# Designing an antibody against the GabR helix-turn-helix domain

The target is the GntR-type helix-turn-helix domain of the transcriptional regulator GabR from Bacillus subtilis.

Target sequence: DYIYQQIYQKLKKEILSRNLLPHSKVPSKRELAENLKVSVNSVNSAYQQLLAEGYLYAIERKGFFVEEL

Starting antibody Fv, numbered sequentially along each chain: VH: QVQLVQSGAEVKKPGASVKVSCKASGYTFNNSAHEWVRQAPRQGLEWMGEILPEDGEIRLNQKFKDRVTMTRDTSTSTVYMELSSLRSEDTAVYYCARSEVLGTIDYWGQGTLVTVSS VL: DIVMTQTPLSLSVTPGQPASISCRSSQSLLSFFRNKYLYWYLHKPGQPPQLLIYEASNRFSGVPDRFSGSGSGTDFTLKISRVEAEDVGVYYCMQGTKYPSTFGGGTKVEIK

Co-folded model of the target and the binder:
Amino acid sequence: DYIYQQIYQKLKKEILSRNLLPHSKVPSKRELAENLKVSVNSVNSAYQQLLAEGYLYAIERKGFFVEEL
Amino acid sequence: QVQLVQSGAEVKKPGASVKVSCKASGYTFNNSAHEWVRQAPRQGLEWMGEILPEDGEIRLNQKFKDRVTMTRDTSTSTVYMELSSLRSEDTAVYYCARSEVLGTIDYWGQGTLVTVSS
Amino acid sequence: DIVMTQTPLSLSVTPGQPASISCRSSQSLLSFFRNKYLYWYLHKPGQPPQLLIYEASNRFSGVPDRFSGSGSGTDFTLKISRVEAEDVGVYYCMQGTKYPSTFGGGTKVEIK
């Protein structure tokens, strides 16, 4: 599996399990990349997929947030 | 089985460089970050830096940023750490280790003793 | 850098008795995945370090259930319910929350 897919699956699991509550802020791409020991590009790809699938939303200049499902 | 096998012990003079190799097997090399950690005599463990999966980006402990180079050869599943401008306090056992994709350092090499003496 | 402080510096334990090792961080390790960046390692004489506990409380594969980890934020504990001869070595906690990753100073466990 591609690294970005593993990041995506982990985040999706945390959102669906309510470990990440709706409207809470997720880490910046750089912060998460550092914690997971992966490239920023991999995190960006995972975040873009989560955005496209409606698990996250973005607020310009404020970051990414968990969607209410 | 995950294995990390390091090159043999080295004796160096102050001012020289040393390059330690670490050959990985038993896992998908390019899906893991690889870490370097050292332990000086009678001291604890000190993280030196890592090389990330896929693009091979390097992240270094700022303590070493001007003296350490980390490289890899994905075709031989081997990572390298080179420490330059050696000082006596660089005498240590140098370990390579694997990071699981999501950040856990789980398997370590056997260690490489580097002795720096006049 | 996040400073990881271990106590005690050494333990001398009668076989079969419990042991407890404390690790405190200079900053909270509670992060996006909660305590996922706190680890315990055992460094036995003549061997490379080995992972015991990841994510503060999860035993790594093959680690006996006499080892347990607990804690959150800044205060973490490794417990050995019944120390055995093969448990001798130096125990280290490590944080991976912020670069550089940092280790505690170590706790030497011996059999008396």

All structures and outcomes here are computed predictions, and none comes from a binding experiment.

## The loops around target Asn35 to Ser39

What does light-chain Y37K do to the starting design, which is the first reference?

The ranking is essentially unchanged. In CDR-L1, Tyr37 rests against target Asn35, whereas the lysine hydrogen-bonds to that residue's backbone. Heavy-chain Asp55 gains a hydrogen bond to target Ser39, but some packing around target Lys37 is lost, so the changes may offset each other.

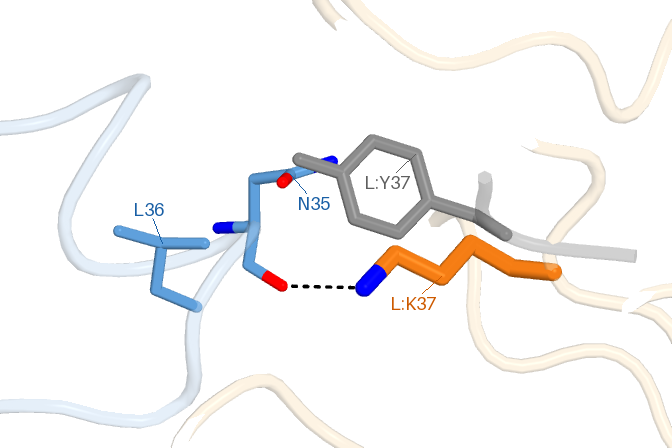
Light-chain Y37K beside target Asn35 and Leu36, with the old side chain gray, the new one orange and target residues blue. Only one of the repeated predictions is pictured each time, with dashes for its possible hydrogen bonds; the text counts only contacts that most of the models share.

How does heavy-chain D55Y/light-chain Y37K compare with the start?

It ranks about the same. In CDR-H2, Asp55 only grazes target Ser39, while the larger tyrosine settles against it. The light-chain lysine again bonds to the backbone of target Asn35, and some heavy-chain packing on target Gln6 and Lys37 disappears. Neither mutation is kept.

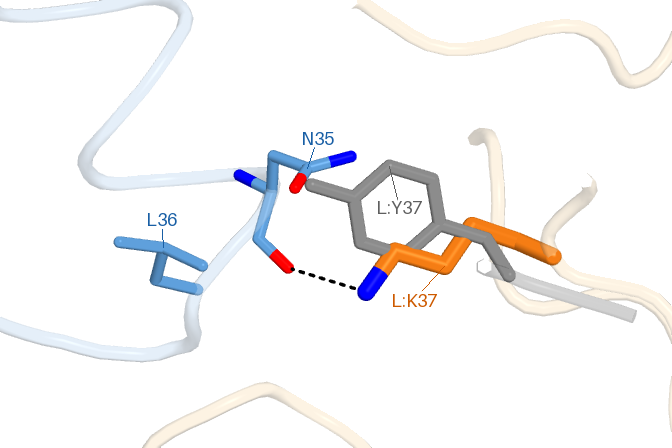
Light-chain Y37K in the paired variant, with target Asn35 and Leu36.

What follows from heavy-chain N31F/V101M?

Predicted affinity holds steady. Phe31 in CDR-H1 lies against target Asp1 and Tyr2, where asparagine makes only glancing contacts. In CDR-H3, Met101 trades valine's contacts with target Ile3 and Gln6 for the hydrophobic Leu36 and Val38. The antibody shifts, and heavy-chain Glu35 loses its salt bridge to target Lys37, which may cancel any benefit. The reference stands.

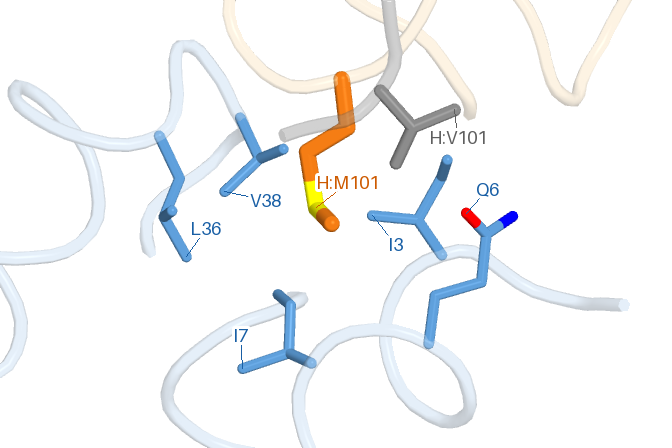
Heavy-chain V101M among target Ile3, Gln6, Ile7, Leu36 and Val38.

How does heavy-chain L102F, in CDR-H3, affect the starting design?

The variant ranks level with it and is set aside. Leucine contacts target Lys10 and Leu36, while phenylalanine meets target Ile7, Leu36 and Val38. That nonpolar patch should suit a ring, but the salt bridge from heavy-chain Glu35 to target Lys37 is again lost.

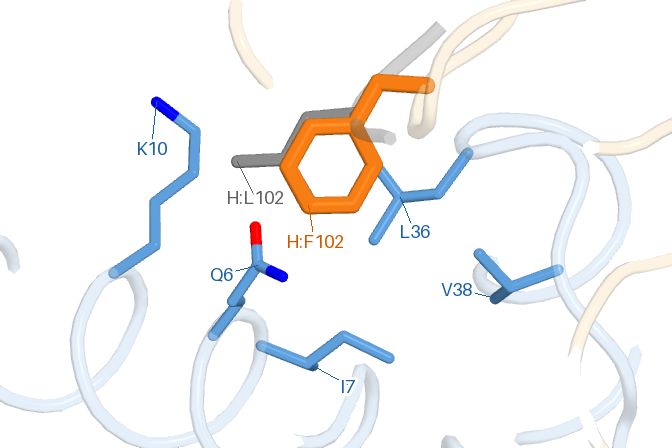
Heavy-chain L102F with target Gln6, Ile7, Lys10, Leu36 and Val38.

What happens with heavy-chain A33Y, in CDR-H1?

Predicted affinity is far lower, and the mutation is dropped. The small Ala33 sits against target Lys37, and with tyrosine there the complex cannot be modelled reliably. The ring may be too large for the space around that lysine, though no dependable structure exists to confirm this.

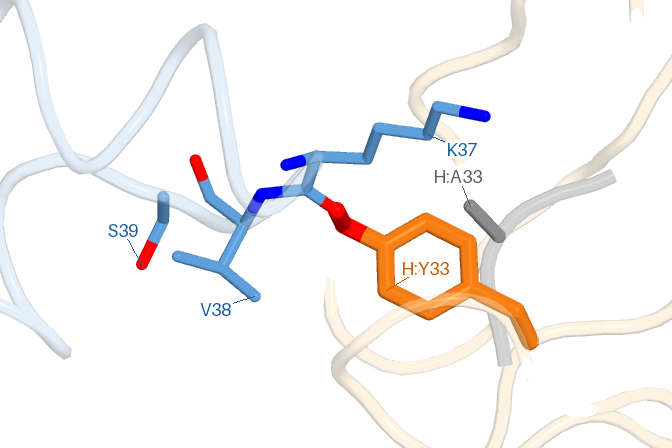
Heavy-chain A33Y with target Lys37, Val38 and Ser39.

Where does heavy-chain D55S rank?

It ranks alongside the start, which remains the reference. Serine, like aspartate, hardly reaches target Ser39, suggesting that the charge matters little in this arrangement. Neighbouring heavy-chain Glu54 exchanges a hydrogen bond to target Ser42 for one to the backbone of target Ile3.

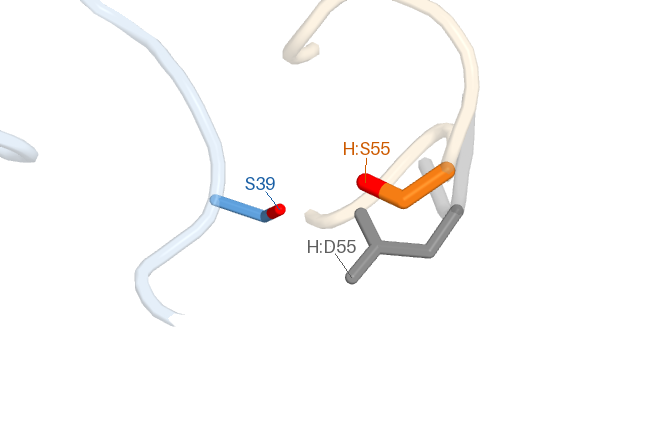
Heavy-chain D55S near target Ser39.

## CDR-L3 and its neighbours along target Glu34 to Lys37

What is the effect of heavy-chain N30T/light-chain Y99T?

Predicted affinity is higher, and this variant becomes the reference. In CDR-L3, Tyr99 leans on target Glu34 and bonds to its backbone. Thr99 keeps the packing and hydrogen-bonds to Glu34 through both its backbone and its hydroxyl. In CDR-H1, Thr30 gives up asparagine's faint contact with target Ile3. A short hydroxyl side chain is a reasonable partner for glutamate, but neither mutation is tested alone, so the gain belongs to the pair.

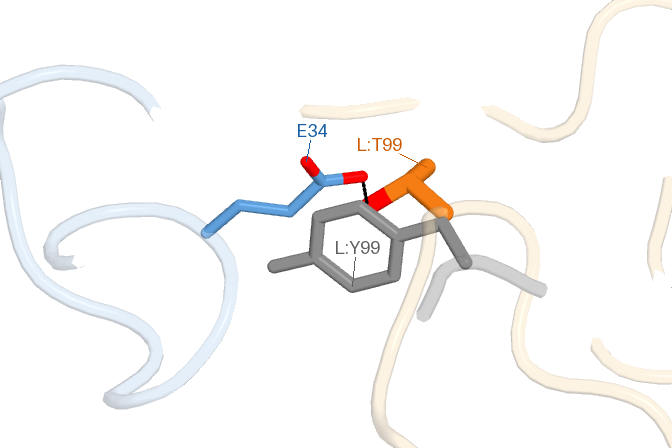
Light-chain Y99T beside target Glu34.

What does heavy-chain L102F do on this new reference?

It leaves the ranking about where it is and is not kept. The ring preserves leucine's contacts with target Lys10 and Leu36 and adds Gln6, while heavy-chain Val101 picks up target Ile3 and Val38. A broader contact surface does not necessarily raise predicted affinity.

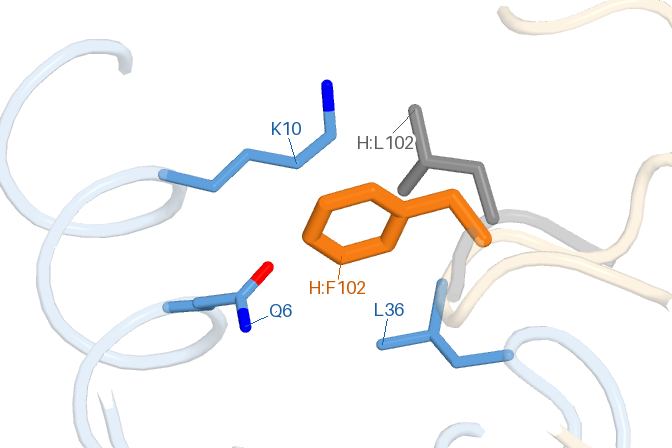
Heavy-chain L102F with target Gln6, Lys10 and Leu36.

How does light-chain K98T fare?

It makes no appreciable difference, and the reference stays. Both lysine and threonine at this CDR-L3 position only brush target Glu34, so removing the positive charge breaks no salt bridge to it. A new backbone hydrogen bond between heavy-chain Leu102 and target Leu36 brings no evident gain.

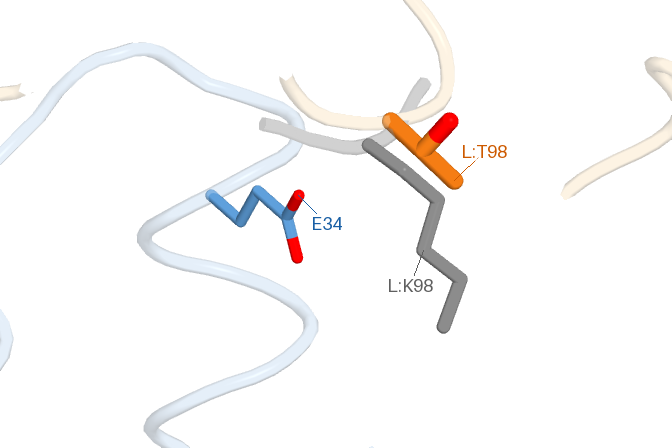
Light-chain K98T near target Glu34.

What comes of light-chain T99L?

Predicted affinity is similar, and threonine is retained. Leucine still rests on target Glu34 but makes none of threonine's hydrogen bonds. Light-chain Phe32 loses hydrophobic contacts, while heavy-chain Arg59, Val101 and Ile105 gain packing. Either these changes compensate, or the bonds to target Glu34 contribute little.

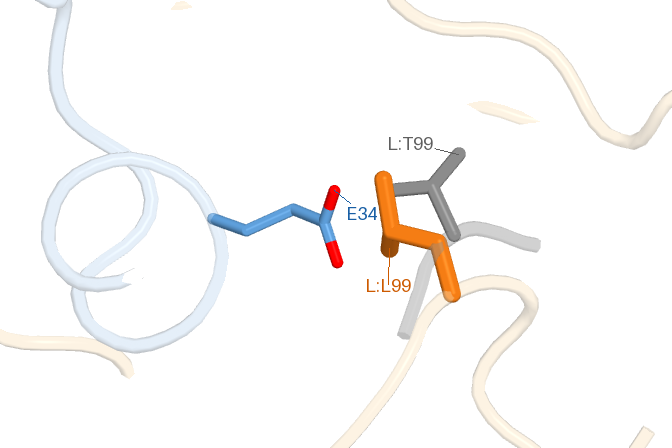
Light-chain T99L beside target Glu34.

How does light-chain Y37K behave with light-chain Thr99 in place?

The variant roughly ties with the reference and is not adopted. Here the lysine simply lies against target Asn35, as tyrosine does, without a hydrogen bond. Nearby, light-chain Phe32 leaves target Leu11 and Leu20 and meets target Glu31.

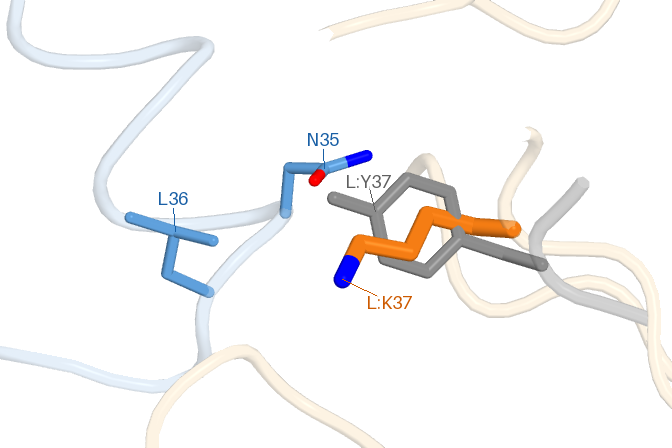
Light-chain Y37K with target Asn35 and Leu36.

What results from heavy-chain A33T/L52V together with light-chain S31G?

The combination ranks worse and is discarded. Heavy-chain Thr33 presses against target Lys37 and bonds to its backbone, where the reference's alanine scarcely reaches. Heavy-chain Val52 contacts target Val38 and Ser39 in place of leucine's Lys37. Light-chain position 31 has no lasting contact either way. Heavy-chain Glu54 loses its hold on target Ile3 and Ser42, which may contribute, but no single mutation can be blamed.

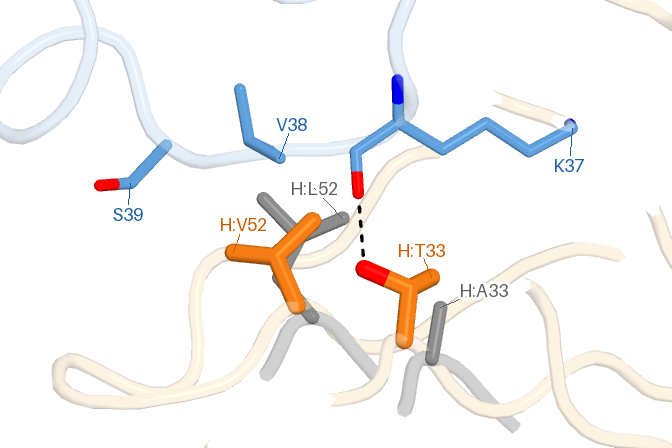
Heavy-chain A33T/L52V with target Lys37, Val38 and Ser39.

How does heavy-chain L102F perform alongside light-chain T97L/S101D?

This variant ranks better, and all three mutations enter the reference. In CDR-L3, Ser101 is only marginally in touch with target Lys37, whereas Asp101 forms a salt bridge to it. Light-chain Leu97 keeps threonine's bond to target Asn35, which comes from the antibody backbone. Heavy-chain Phe102 retains the packing on target Lys10 and Leu36 and adds a backbone-to-backbone bond with Leu36.

The salt bridge is a plausible source of the gain, since L102F alone is neutral on earlier references. That remains an inference, because S101D is never isolated.

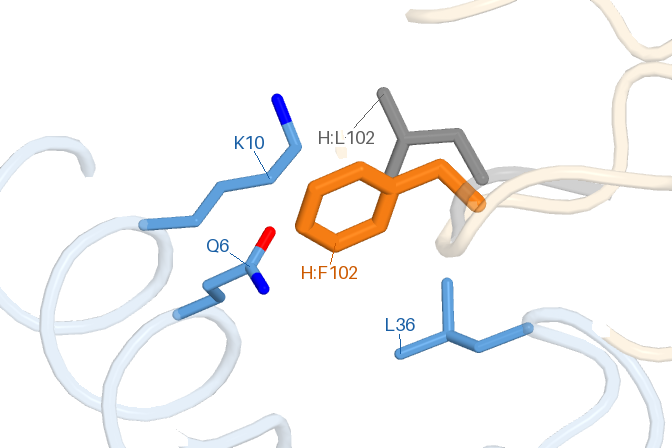
Heavy-chain L102F in the triple variant, with target Gln6, Lys10 and Leu36.

What does heavy-chain A33T/light-chain Y37K change?

Predicted affinity hardly moves, so the pair is left out. The threonine turns alanine's faint contact into a hydrogen bond with the backbone of target Lys37. The new lysine replaces tyrosine's packing with a bond to the backbone of target Asn35. However, light-chain Leu97 loses its own bond to Asn35, and heavy-chain Leu52 leaves target Lys37, so the result looks like an even trade.

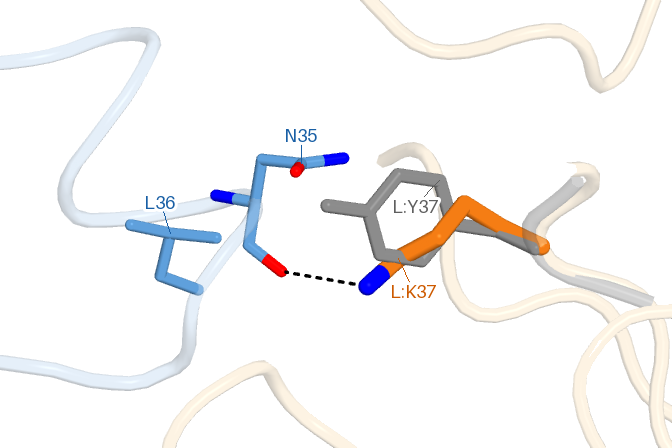
Light-chain Y37K next to target Asn35 and Leu36.

## CDR-H2 and the surrounding loops, from target Ala33 to Ser42

What does heavy-chain L52V do by itself?

Predicted affinity is slightly higher, and the mutation is carried forward. Leucine touches target Lys37 and Val38, and valine reaches Ser39 as well. Along CDR-H2, Pro53 gains a backbone-to-backbone bond with target Ser39, Glu57 settles against that serine, and Asp55 bonds to target Asn41, although bonds to target Ser42 and Glu34 are lost elsewhere. The shorter side chain may let the loop sit closer. Its presence in an earlier, poorer combination suggests that any benefit depends on the surrounding residues.

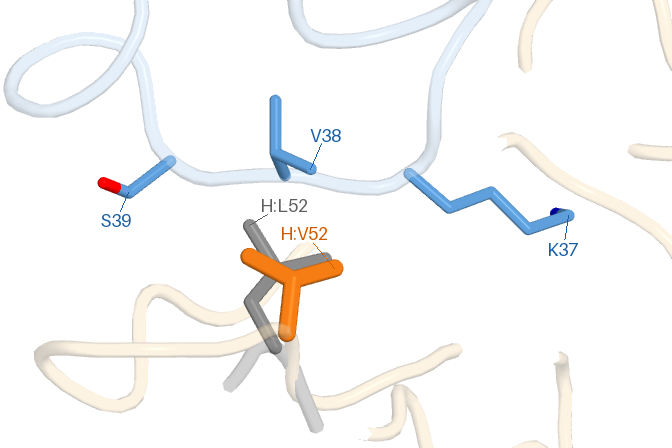
Heavy-chain L52V with target Lys37, Val38 and Ser39.

Where does heavy-chain P53N with light-chain R34G/Y37K rank?

It is on a par with the reference and does not replace it. Heavy-chain Asn53 has no stable contact, giving up proline's packing on target Ile3 and its backbone bond with target Ser39. In CDR-L1, Gly34 loses only arginine's slight touch on target Asn19, and Lys37 swaps tyrosine's packing for a bond to the backbone of target Asn35. Light-chain gains, including Phe32 meeting target Glu31 and Leu32, could be masking losses in CDR-H2.

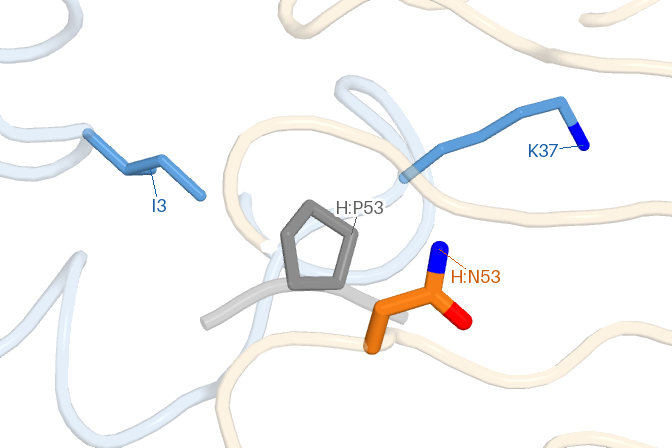
Heavy-chain P53N with target Ile3 and Lys37.

What is the consequence of heavy-chain I105S, in CDR-H3?

The ranking stays much the same, and isoleucine remains. Ile105 lies against target Lys37, while the smaller, polar serine makes no persistent contact. Heavy-chain Pro53 and Val101 gain packing on target Val38, so the isoleucine's contribution appears either minor or replaceable.

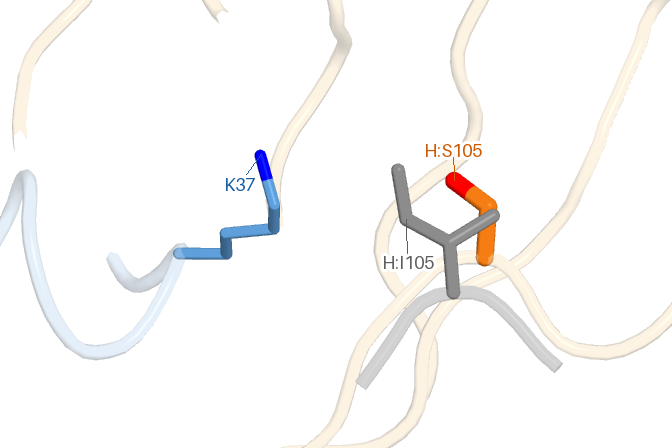
Heavy-chain I105S near target Lys37.

How does the design respond to heavy-chain R59E?

Its predicted affinity is lower, so arginine stays. In CDR-H2, Arg59 hydrogen-bonds to the backbones of target Ala33 and Val38 and rests against target Ala33 and Glu34, despite being near the positive target Arg30. Glutamate cannot donate those bonds, and it places a negative charge near target Glu34. The lost contacts and new repulsion probably outweigh any relief near Arg30.

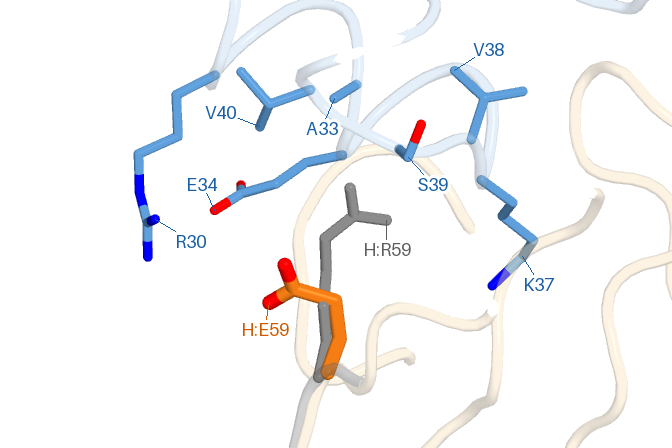
Heavy-chain R59E with target Arg30, Ala33, Glu34 and Lys37 through Val40.

## CDR-L1 at target Asn35

What does light-chain Y37K do on the reference that carries heavy-chain Val52?

The variant ranks better and becomes the reference. Tyrosine's packing on target Asn35 gives way to a hydrogen bond from lysine's flexible, amine-tipped side chain to the Asn35 backbone. Heavy-chain Asp55 also gains a bond to target Ser39. The mutation is isolated here, so it earns the credit. Yet the same bonds appear without benefit when Y37K is made in the starting design, so the contacts do not explain the difference. Its value seems to depend on the mutations already present.

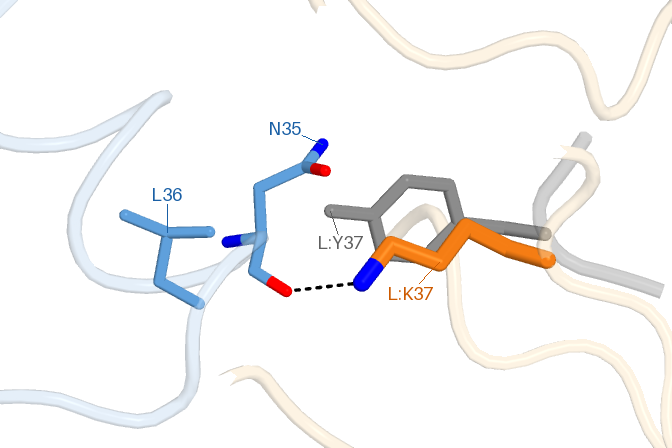
Light-chain Y37K beside target Asn35 and Leu36.

## The whole interface

The best design carries heavy-chain N30T/L52V/L102F and light-chain Y37K/T97L/Y99T/S101D. It ranks far better than the start, and its interface is predicted with moderate confidence.

Its sequence: VH: QVQLVQSGAEVKKPGASVKVSCKASGYTFTNSAHEWVRQAPRQGLEWMGEIVPEDGEIRLNQKFKDRVTMTRDTSTSTVYMELSSLRSEDTAVYYCARSEVFGTIDYWGQGTLVTVSS VL: DIVMTQTPLSLSVTPGQPASISCRSSQSLLSFFRNKKLYWYLHKPGQPPQLLIYEASNRFSGVPDRFSGSGSGTDFTLKISRVEAEDVGVYYCMQGLKTPDTFGGGTKVEIK

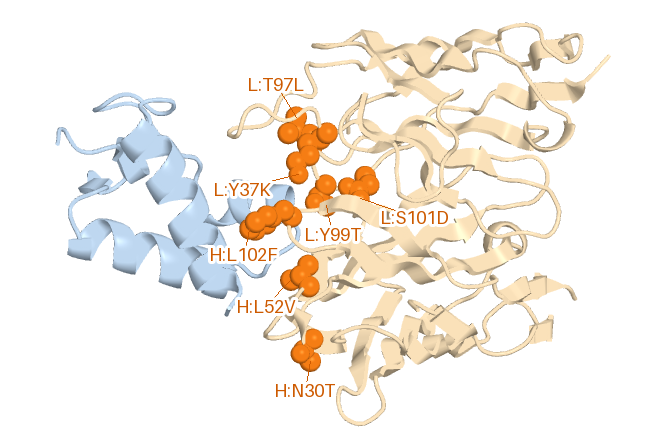
The whole complex, with the target pale blue, the antibody pale orange and side chains that differ from the start as orange spheres.

The predictions favor an acidic pocket for target Lys37, supplied by heavy-chain Glu35 and Glu50 and light-chain Asp101. Beside it they favor compact side chains, with alanine at heavy-chain position 33 and, by a slight margin, valine at 52.

They also favor hydrogen bonds to the exposed backbone around that lysine. Heavy-chain Arg59 is a long donor reaching target Ala33 and Val38. Light-chain Lys37 serves target Asn35, though it helps only with the other retained mutations in place. The polar CDR-H2 residues Glu54, Asp55 and Glu57 extend the network to target Ile3 and Ser39 through Asn41.

Aromatic side chains cover the target's nonpolar surfaces in the model. Heavy-chain Phe102 lies on target Gln6, Ile7, Lys10 and Leu36, although leucine ranks as well in direct comparisons. Light-chain Phe32 covers target Leu20, Val26 and Pro27, and light-chain Phe33 covers a patch including target Leu11, Leu32 and Leu36. Neither light-chain ring is tested by mutation.

The predictions argue against a bulky ring at heavy-chain position 33, an acid at heavy-chain position 59, and the combination of heavy-chain A33T/L52V with light-chain S31G. They are largely indifferent to the single mutations tried at light-chain position 98 and heavy-chain positions 55 and 105. Throughout, they favor judging a new contact together with what the rest of the interface gives up for it.